The target was large ribosomal subunit protein uL6.

Target sequence: MAYKASSIIRGMIEGVTNGFIKELNIVGVGYKAAVAGKNLNLALGFSHPVNLPIPTGITVETPKPTIIIIKGIDKEQVGQFAALIRSYKMPEPYLGKGILYKDEKIIRKAGKAAGK

Starting antibody Fv, with VH and VL each numbered sequentially: VH: QVQLVQSGAEVKKPGASVKVSCKASGYSITKATISWVRQAPGQGIEWMGWIKPLIGIANYAQKVQGRVTMTTDRSTSTAYMDLRSLRSDDTAVYYCARMLSEPDPEYDEEGGFDVWGQGTTVTVSS VL: DVVMTQSPLSLPVTLGQPASISCRSSQSLVHSNGNTYLNWFQQRPGQSPRRLIYKASNRDSGVPDRFSGSGSGTDFTLKISRVEAEDVGFYYCMQSLQLPYTFGGGTKVEIK

Co-folded model of the target and the binder:
């Protein structure tokens, strides 16, 4: 309990001074993101585009169609929104297509037909 | 300790609305996703949607899209499911269920629906 | 949508004997983090569902050790090593890898 409250307070101080940032990269032909007003629009090969309202306290930037930058002063809120975006197109084990955190390590599965 | 307690049974006529509450205790409602599912008499379980209280975003199953609204009141630790334009085939037991975390690449401890509410029977009849 | 198929639909069992329920998914339930997001639930008559197993093989707290989950990729099994009278009810598998979350059709366990 006490250490959890301490961690939360540290996160608040960090957010006020620098903000919390999560960066997502989109990998895949034709996959892209754009901010339109208060929405983040994702084209991920679905029959309909994904339109996500941007939560209060979150700023989203798309410096390139394949890069999503999520900023905010609440670390947990930034993390939850980033995780939601990624969940729409999880990275594939073999080709690596999908939405990835900038630092994400893909757990690759060797092909079973290849003998392992 | 961790509980989801739902509002009582409802009897409605076609075309009406129902709002079911789900009060969370024993944890912070912002630490988890709340899903709503339903089970028609003698049938299986159907997911209706979820809400993420911390970011205020909900996602609805296509079958109920346009007729359902899921909200939370963080001050009372209560989630709500409002289903409108009721039809007789909306007769079911409605459950709320908790999901502590979404999958993430580094730190994913649990799967879905570790805690369920007791259920709310909604009967739609003329 | 990920289709979840359970078999059998009805499973009459003899007390003290083992029972086995199968669940198959229309696509792999393995996440990029290496975990498999397959859950098993028990619904006793007149009660809400209760989670038994998460991530394919992890027993939930308070679940008797006669319940075990196994499987890989798309094929999963819930086993009860020795069926007791209290095990009567419906059992459901559910995938929690991707939206919409989907359930198997259920398996009714009943005593012969």
């Amino acid at each position: 309990m006490a250490y959890k409250a301490s961690s939360i307070i540290r996160g608040m101080i960090e957010g006020v001074t620098n903000g919390f940032i999560k960066e997502l990269n989109i990998v895949g032909v034709g996959y892209k993101a754009a901010v339109a007003g208060k929405n983040l629009n994702l084209a991920l090969g679905f029959s309909h585009p994904v339109n996500l309202p941007i939560p209060t306290g979150i700023t989203v930037e798309t410096p390139k169609p394949t890069i999503i930058i999520i900023k905010g002063i609440d670390k947990e809120q930034v993390g939850q929104f980033a995780a939601l975006i990624r969940s729409y197109k999880m990275p594939e084990p073999y080709l690596g297509k999908g939405i990835l955190y900038k630092d994400e390590k893909i757990i690759r599965k060797a092909g079973k037909a290849a003998g392992k | 300790q961790v509980q989801l307690v739902q509002s009582g049974a409802e009897v409605k006529k076609p075309g009406a609305s129902v709002k079911v509450s789900c009060k969370a205790s024993g944890y912070s409602i912002t630490k988890a996703t709340i899903s709503w599912v339903r089970q028609a008499p003698g049938q299986g379980i159907e997911w209706m949607g979820w809400i993420k209280p911390l970011i205020g975003i909900a996602n609805y199953a296509q079958k109920v899209q346009g007729r359902v609204t899921m909200t939370t009141d963080r001050s009372t630790s209560t989630a709500y499911m409002d289903l409108r334009s009721l039809r007789s085939d909306d007769t079911a037991v409605y459950y709320c269920a908790r999901m502590l975390s979404e999958p993430d690449p580094e730190y994913d401890e649990e799967g879905g629906f570790d805690v369920w509410g007791q259920g709310t029977t909604v009967t739609v009849s003329s | 949508d990920v289709v979840m198929t359970q078999s059998p639909l009805s499973l009459p069992v003899t007390l003290g004997q083992p029972a086995s329920i199968s669940c198959r998914s229309s696509q792999s339930l393995v996440h990029s983090n290496g975990n498999t997001y397959l859950n098993w639930f028990q619904q006793r008559p007149g009660q809400s569902p209760r989670r038994l197993i998460y991530k394919a093989s992890n027993r939930d707290s308070g679940v008797p050790d006669r319940f075990s989950g196994s499987g890989s990729g798309t094929d999963f099994t819930l086993k009860i090593s020795r069926v007791e009278a209290e095990d009567v009810g419906f059992y459901y598998c559910m995938q929690s890898l991707q939206l919409p979350y989907t359930f198997g059709g259920g398996t009714k366990v009943e005593i012969k």

All structures and effects on binding described here are a computer model's presumably reasonable guesses, and none was measured.

## Mutant 1: VL 32

The first mutation was S to W at position 32 of VL, in CDR-L1. The starting design could not be placed reliably on the target, so the serine's contacts were unknown. For this mutant, predicted binding was higher, and it became the best design so far. A defined complex emerged, with VL W32 against target R86, M90, P91 and I107. The broad indole probably anchored the antibody by covering a largely nonpolar patch that serine could not span.

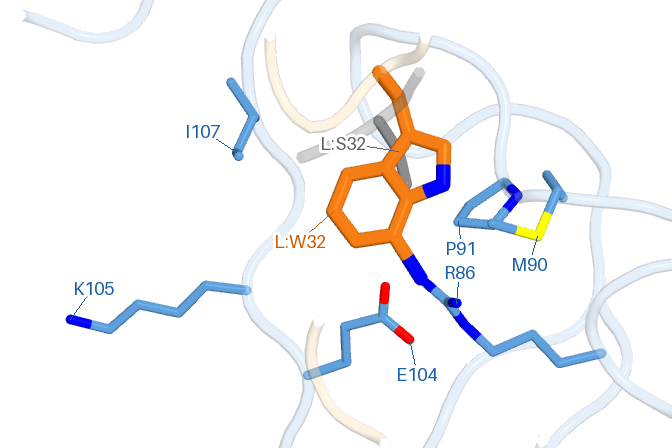
S to W at VL 32 near target R86, M90, P91 and I107, with the old side chain gray, the new one orange and target residues blue. Here and below, any dashes link polar atoms that lie close in one sampled model; only those that persist from model to model count as bonds in the text.

## Mutant 2: VH 54 and 55

Two mutations came together in CDR-H2: L to S at position 54 and I to F at position 55. VH L54 had touched target E76, Q77 and Q80, while VH I55 had touched target P55, Q77, Q80, F81 and L84. Versus the best design so far, this mutant was predicted to be much the weaker binder. It had no dependable placement. Lost packing from serine or crowding from phenylalanine could each have been responsible.

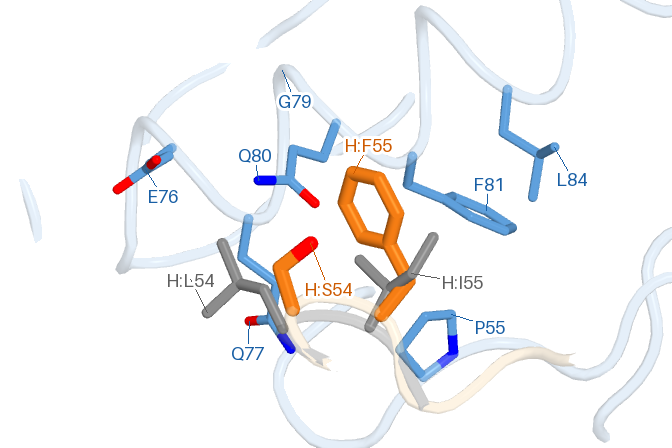
L to S at VH 54 and I to F at VH 55, laid onto the earlier design's pose near target E76, Q77, Q80 and F81.

## Mutant 3: VH 55

I to V at position 55 of VH altered the residue lying against target P55, Q77, Q80, F81 and L84. The change hurt modelled binding badly. No clear binding mode remained. Valine is only one carbon smaller, which suggested that reach mattered on this patch.

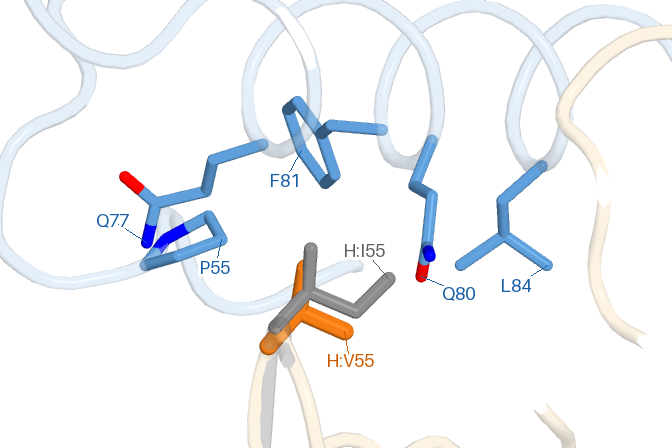
I to V at VH 55, overlaid on the earlier design's pose beside target P55, F81 and L84.

## Mutant 4: VH 54 and 57

This mutant combined L to A at position 54 with I to P at position 57, both in VH. The leucine had met target E76, Q77 and Q80, and the isoleucine target F81 and L84. Relative to the best design so far, the pair was expected to bind far worse. Its position on the target became uncertain. Both mutations removed nonpolar surface, and proline may also have distorted the loop.

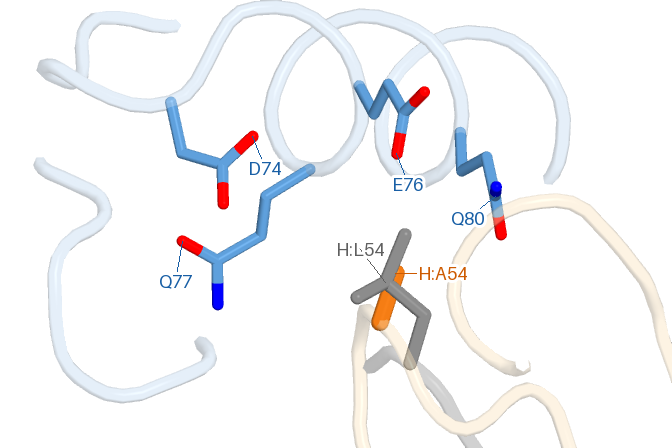
L to A at VH 54, with target D74, E76, Q77 and Q80.

## Mutant 5: VH 54

L to T at position 54 of VH replaced the same leucine, beside target E76, Q77 and Q80. This seemed to diminish predicted affinity sharply. The complex was no longer well defined. Short, polar threonine probably could not cover the methylene groups of those target side chains as leucine had.

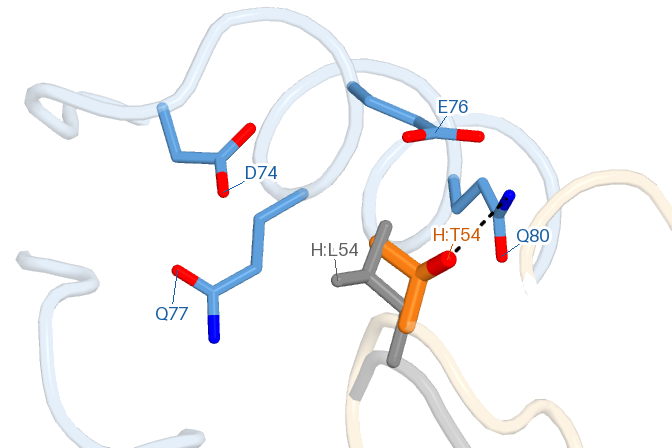
L to T at VH 54, beside target E76, Q77 and Q80.

## Mutant 6: VH 54 and VL 34

L to I at position 54 of VH came with G to D at position 34 of VL. The leucine had rested on target E76, Q77 and Q80, whereas the glycine had no consistent contact. Computed association was about on par with the best design so far, and neither mutation was kept.

VH I54 touched the same residues and added a backbone hydrogen bond to target Q77, while VL D34 found no stable partner. The binder shifted, losing the backbone hydrogen bond from VH T30 to target Q80 and the contact of VL W32 with target P91. Gains and losses may have cancelled.

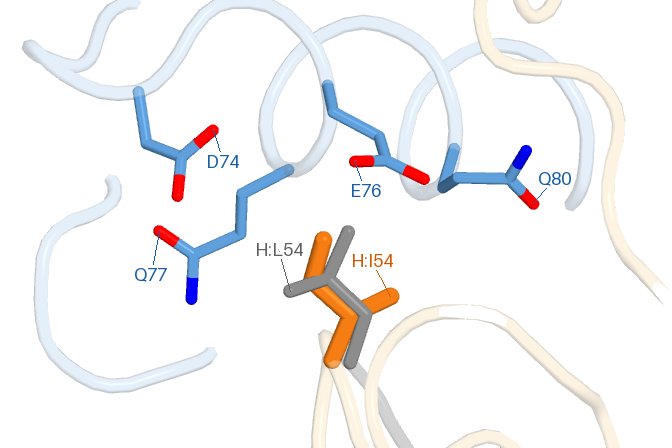
L to I at VH 54, near target E76, Q77 and Q80.

## Mutant 7: VH 59

N to G at position 59 of VH removed a CDR-H2 side chain that had only grazed target Y88. Predicted binding held roughly steady, and the mutation was not carried forward. The glycine made no lasting contact, but the binder moved and VL W32 gained a hydrogen bond to target E104. The asparagine had probably contributed little.

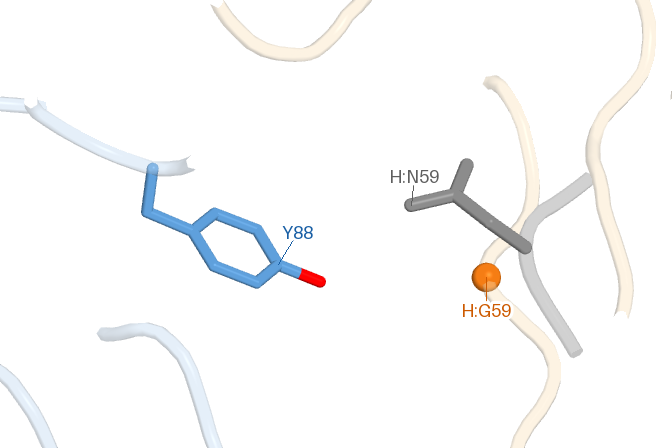
N to G at VH 59, with target Y88.

## Mutant 8: VH 50

W to V at position 50 of VH changed a CDR-H2 residue that had leaned on target L84. Against the best design so far, this mutant was modelled as a far weaker binder. It could not be placed with confidence. The large ring may have both covered target L84 and supported its own loop.

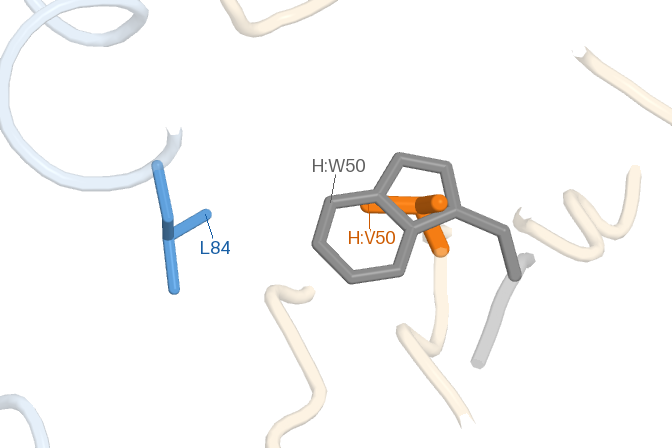
W to V at VH 50, with target L84.

## Mutant 9: VH 54

L to Y at position 54 of VH put an aromatic ring where leucine had met target E76, Q77 and Q80. The mutation greatly hurt predicted binding. No reliable contacts could be assigned. Since threonine had also fared poorly, the site appeared to prefer a medium-sized aliphatic chain.

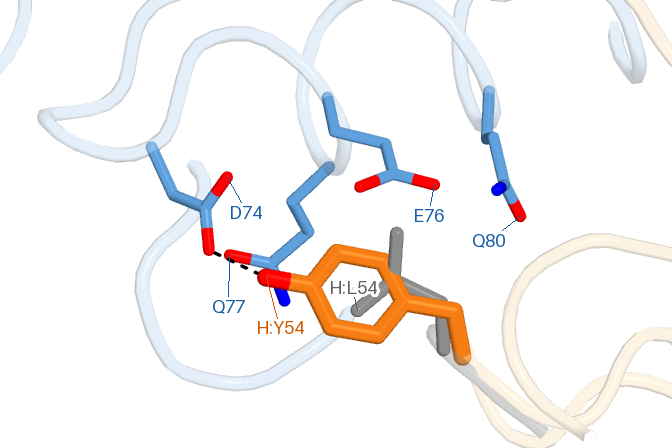
L to Y at VH 54, alongside target E76, Q77 and Q80.

## Mutant 10: VH 32 and 55

A to S at position 32 of VH, in CDR-H1, accompanied I to V at position 55 of VH. The alanine had no regular partner, while the isoleucine had contacted target P55, Q77, Q80, F81 and L84. Relative to the best design so far, the mutant was predicted to bind much worse. It lacked a clear placement, as with valine alone, so the serine evidently offered no rescue.

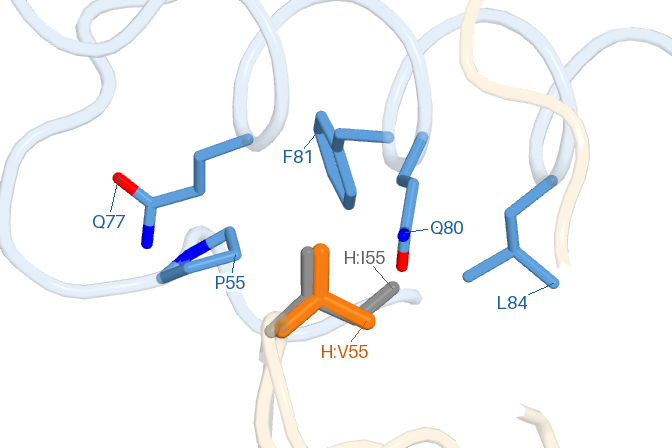
I to V at VH 55, near target P55, Q80, F81 and L84.

## Mutant 11: VH 54 and 55

L to M at position 54 was paired with I to L at position 55 in VH. Between them, the old residues had covered target P55, E76, Q77, Q80, F81 and L84. The pair seemed to enhance computed affinity, and this became the best design so far.

VH M54 retained target E76, Q77 and Q80. VH L55 retained target P55, Q80, F81 and L84 but gave up Q77. The contacts alone did not explain the gain. The new shapes may have fitted more comfortably, though neither mutation could be credited separately.

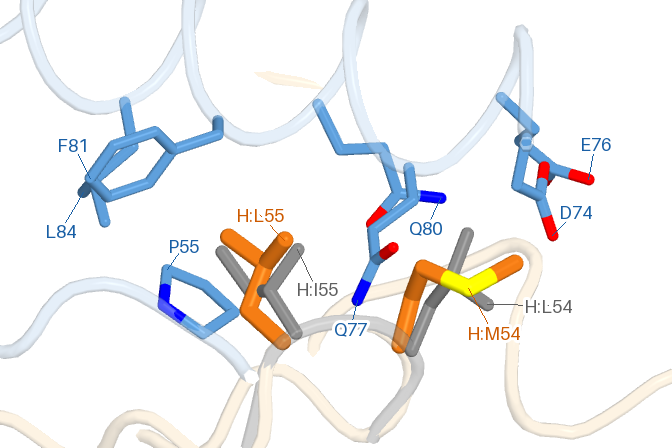
L to M at VH 54 and I to L at VH 55, with target P55, E76, Q77, Q80, F81 and L84.

## Mutant 12: VH 101

S to I at position 101 of VH replaced a CDR-H3 serine with no consistent target contact. For this mutant, modelled association was favored over the best design so far, and the mutation was kept.

VH I101 lay against target Q80, and the binder shifted. VH D104 gained a salt bridge with target K75, and VH Y107 reached target E76 and G79, while VH P105 left target Y101. The benefit probably reflected both the direct contact and the resettled loop.

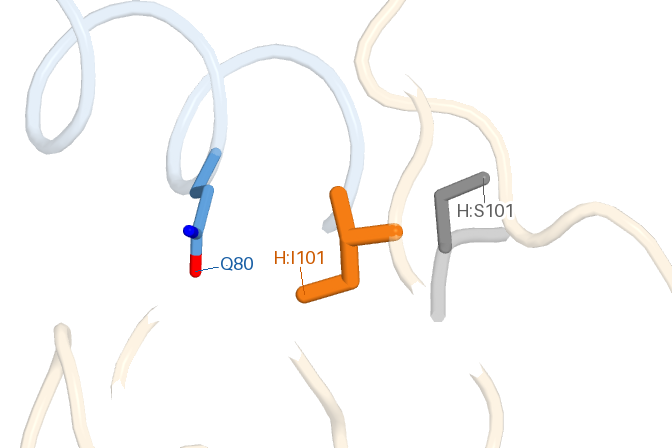
S to I at VH 101, with target Q80.

## Mutant 13: VH 54 and VL 33

M to F at position 54 of VH came with N to A at position 33 of VL. The methionine had touched target E76, Q77 and Q80, while the asparagine had no persistent contact. For this pair, predicted binding was far lower. No convincing complex formed in the model. A poorly fitting ring would echo the tyrosine result, although the VL mutation might also have disturbed neighboring VL W32.

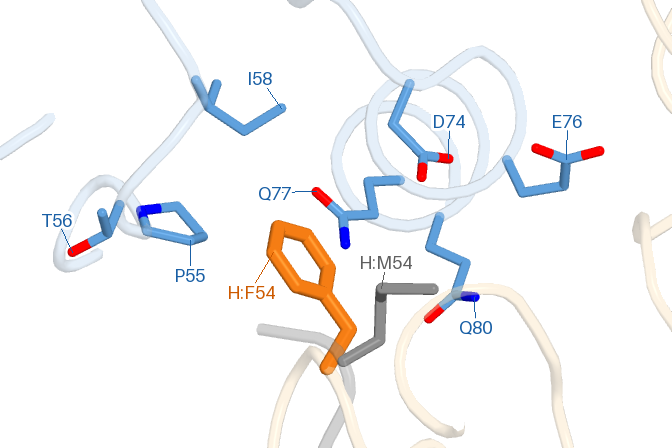
M to F at VH 54, near target P55, E76, Q77 and Q80.

## Mutant 14: VH 55 and 104

This mutant carried L to P at position 55 and D to E at position 104, both in VH. The leucine had contacted target P55, Q80, F81 and L84, and the aspartate had formed a salt bridge with target K75. Versus the best design so far, it was expected to be a much weaker binder. Its placement was unresolved. Proline may have bent CDR-H2, or the longer glutamate may have misaligned the charge pair.

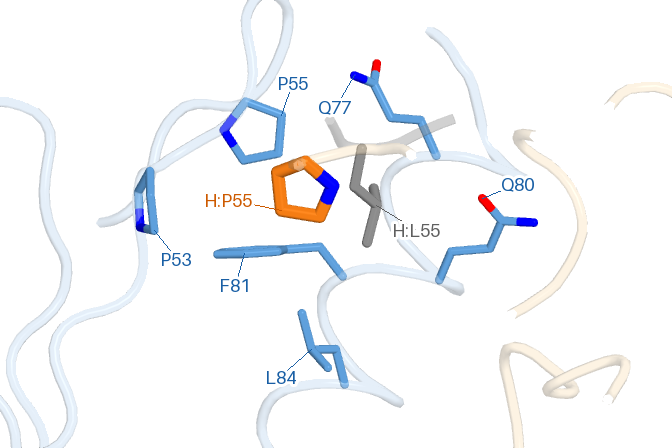
L to P at VH 55, beside target P53, P55, F81 and L84.

## Mutant 15: VH 55

L to V at position 55 of VH shortened the side chain touching target P55, Q80, F81 and L84. The change hurt computed binding. This time the complex stayed defined, with valine keeping the other contacts but missing target L84. That supported the inference that this position needed reach.

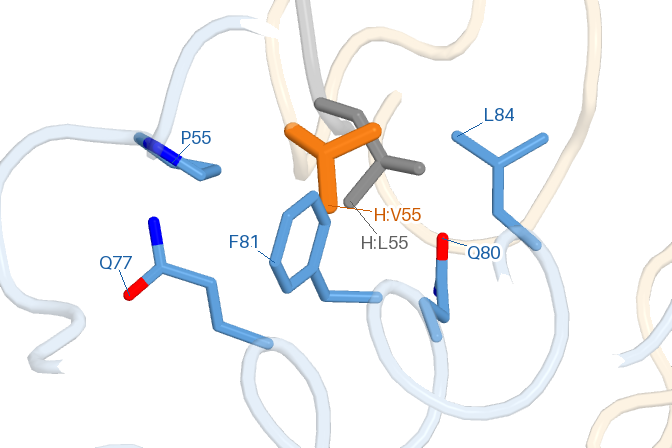
L to V at VH 55, with target P55, Q80, F81 and L84.

## Mutant 16: VH 55

L to Q at position 55 of VH introduced an amide where leucine had met target P55, Q80, F81 and L84. Relative to the best design so far, the mutant was predicted to bind far worse. It had no trustworthy binding mode. Glutamine had the length, but burying its polar end on a mostly hydrophobic patch was probably costly.

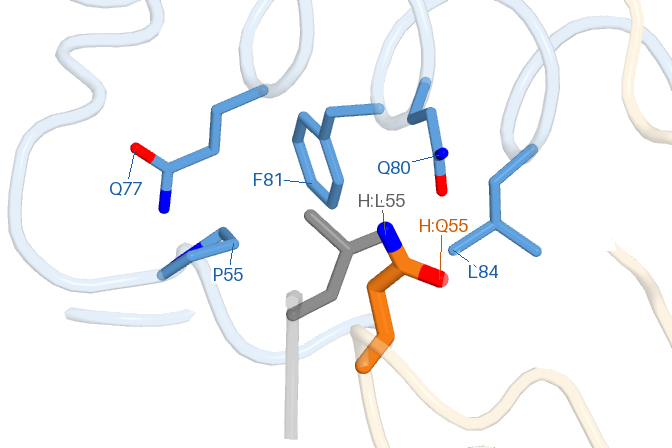
L to Q at VH 55, near target P55, Q80, F81 and L84.

## What the predictions favored

The overall best was mutant 12, with far better predicted binding than the start and a confidently modelled interface. It carried S to W at position 32 of VL and, in VH, L to M at position 54, I to L at position 55 and S to I at position 101.

Final sequence: VH: QVQLVQSGAEVKKPGASVKVSCKASGYSITKATISWVRQAPGQGIEWMGWIKPMLGIANYAQKVQGRVTMTTDRSTSTAYMDLRSLRSDDTAVYYCARMLIEPDPEYDEEGGFDVWGQGTTVTVSS VL: DVVMTQSPLSLPVTLGQPASISCRSSQSLVHWNGNTYLNWFQQRPGQSPRRLIYKASNRDSGVPDRFSGSGSGTDFTLKISRVEAEDVGFYYCMQSLQLPYTFGGGTKVEIK

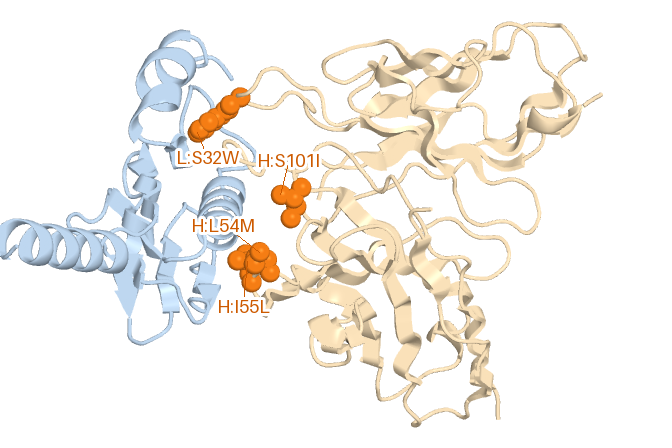
The whole final complex, with the target pale blue, the binder pale orange and side chains that differ from the start as orange spheres.

The predictions favored nonpolar CDR-H2 side chains against the target's helical surface from E76 to L84. VH 54 suited a medium-sized chain such as methionine, leucine or apparently isoleucine. VH 55 suited leucine or isoleucine, long enough to join VH W50, K52 and I57 around target L84. Tryptophan was favored at VL 32, as was isoleucine at VH 101, which met target Q80 along with VH Y107. Polar contacts completed the interface: VH K31, D104 and D108 formed salt bridges with target E76, K75 and R86 respectively, and VH T30 made a backbone hydrogen bond to target Q80.

Single mutations argued against threonine or tyrosine at VH 54, valine or glutamine at VH 55, and valine at VH 50. Paired mutations cast less certain doubt on proline at VH 55 or 57, phenylalanine at VH 54 or 55, and very small residues at VH 54. Above all, the predictions favored keeping VH 54 and 55 hydrophobic, nonaromatic and close to leucine in size.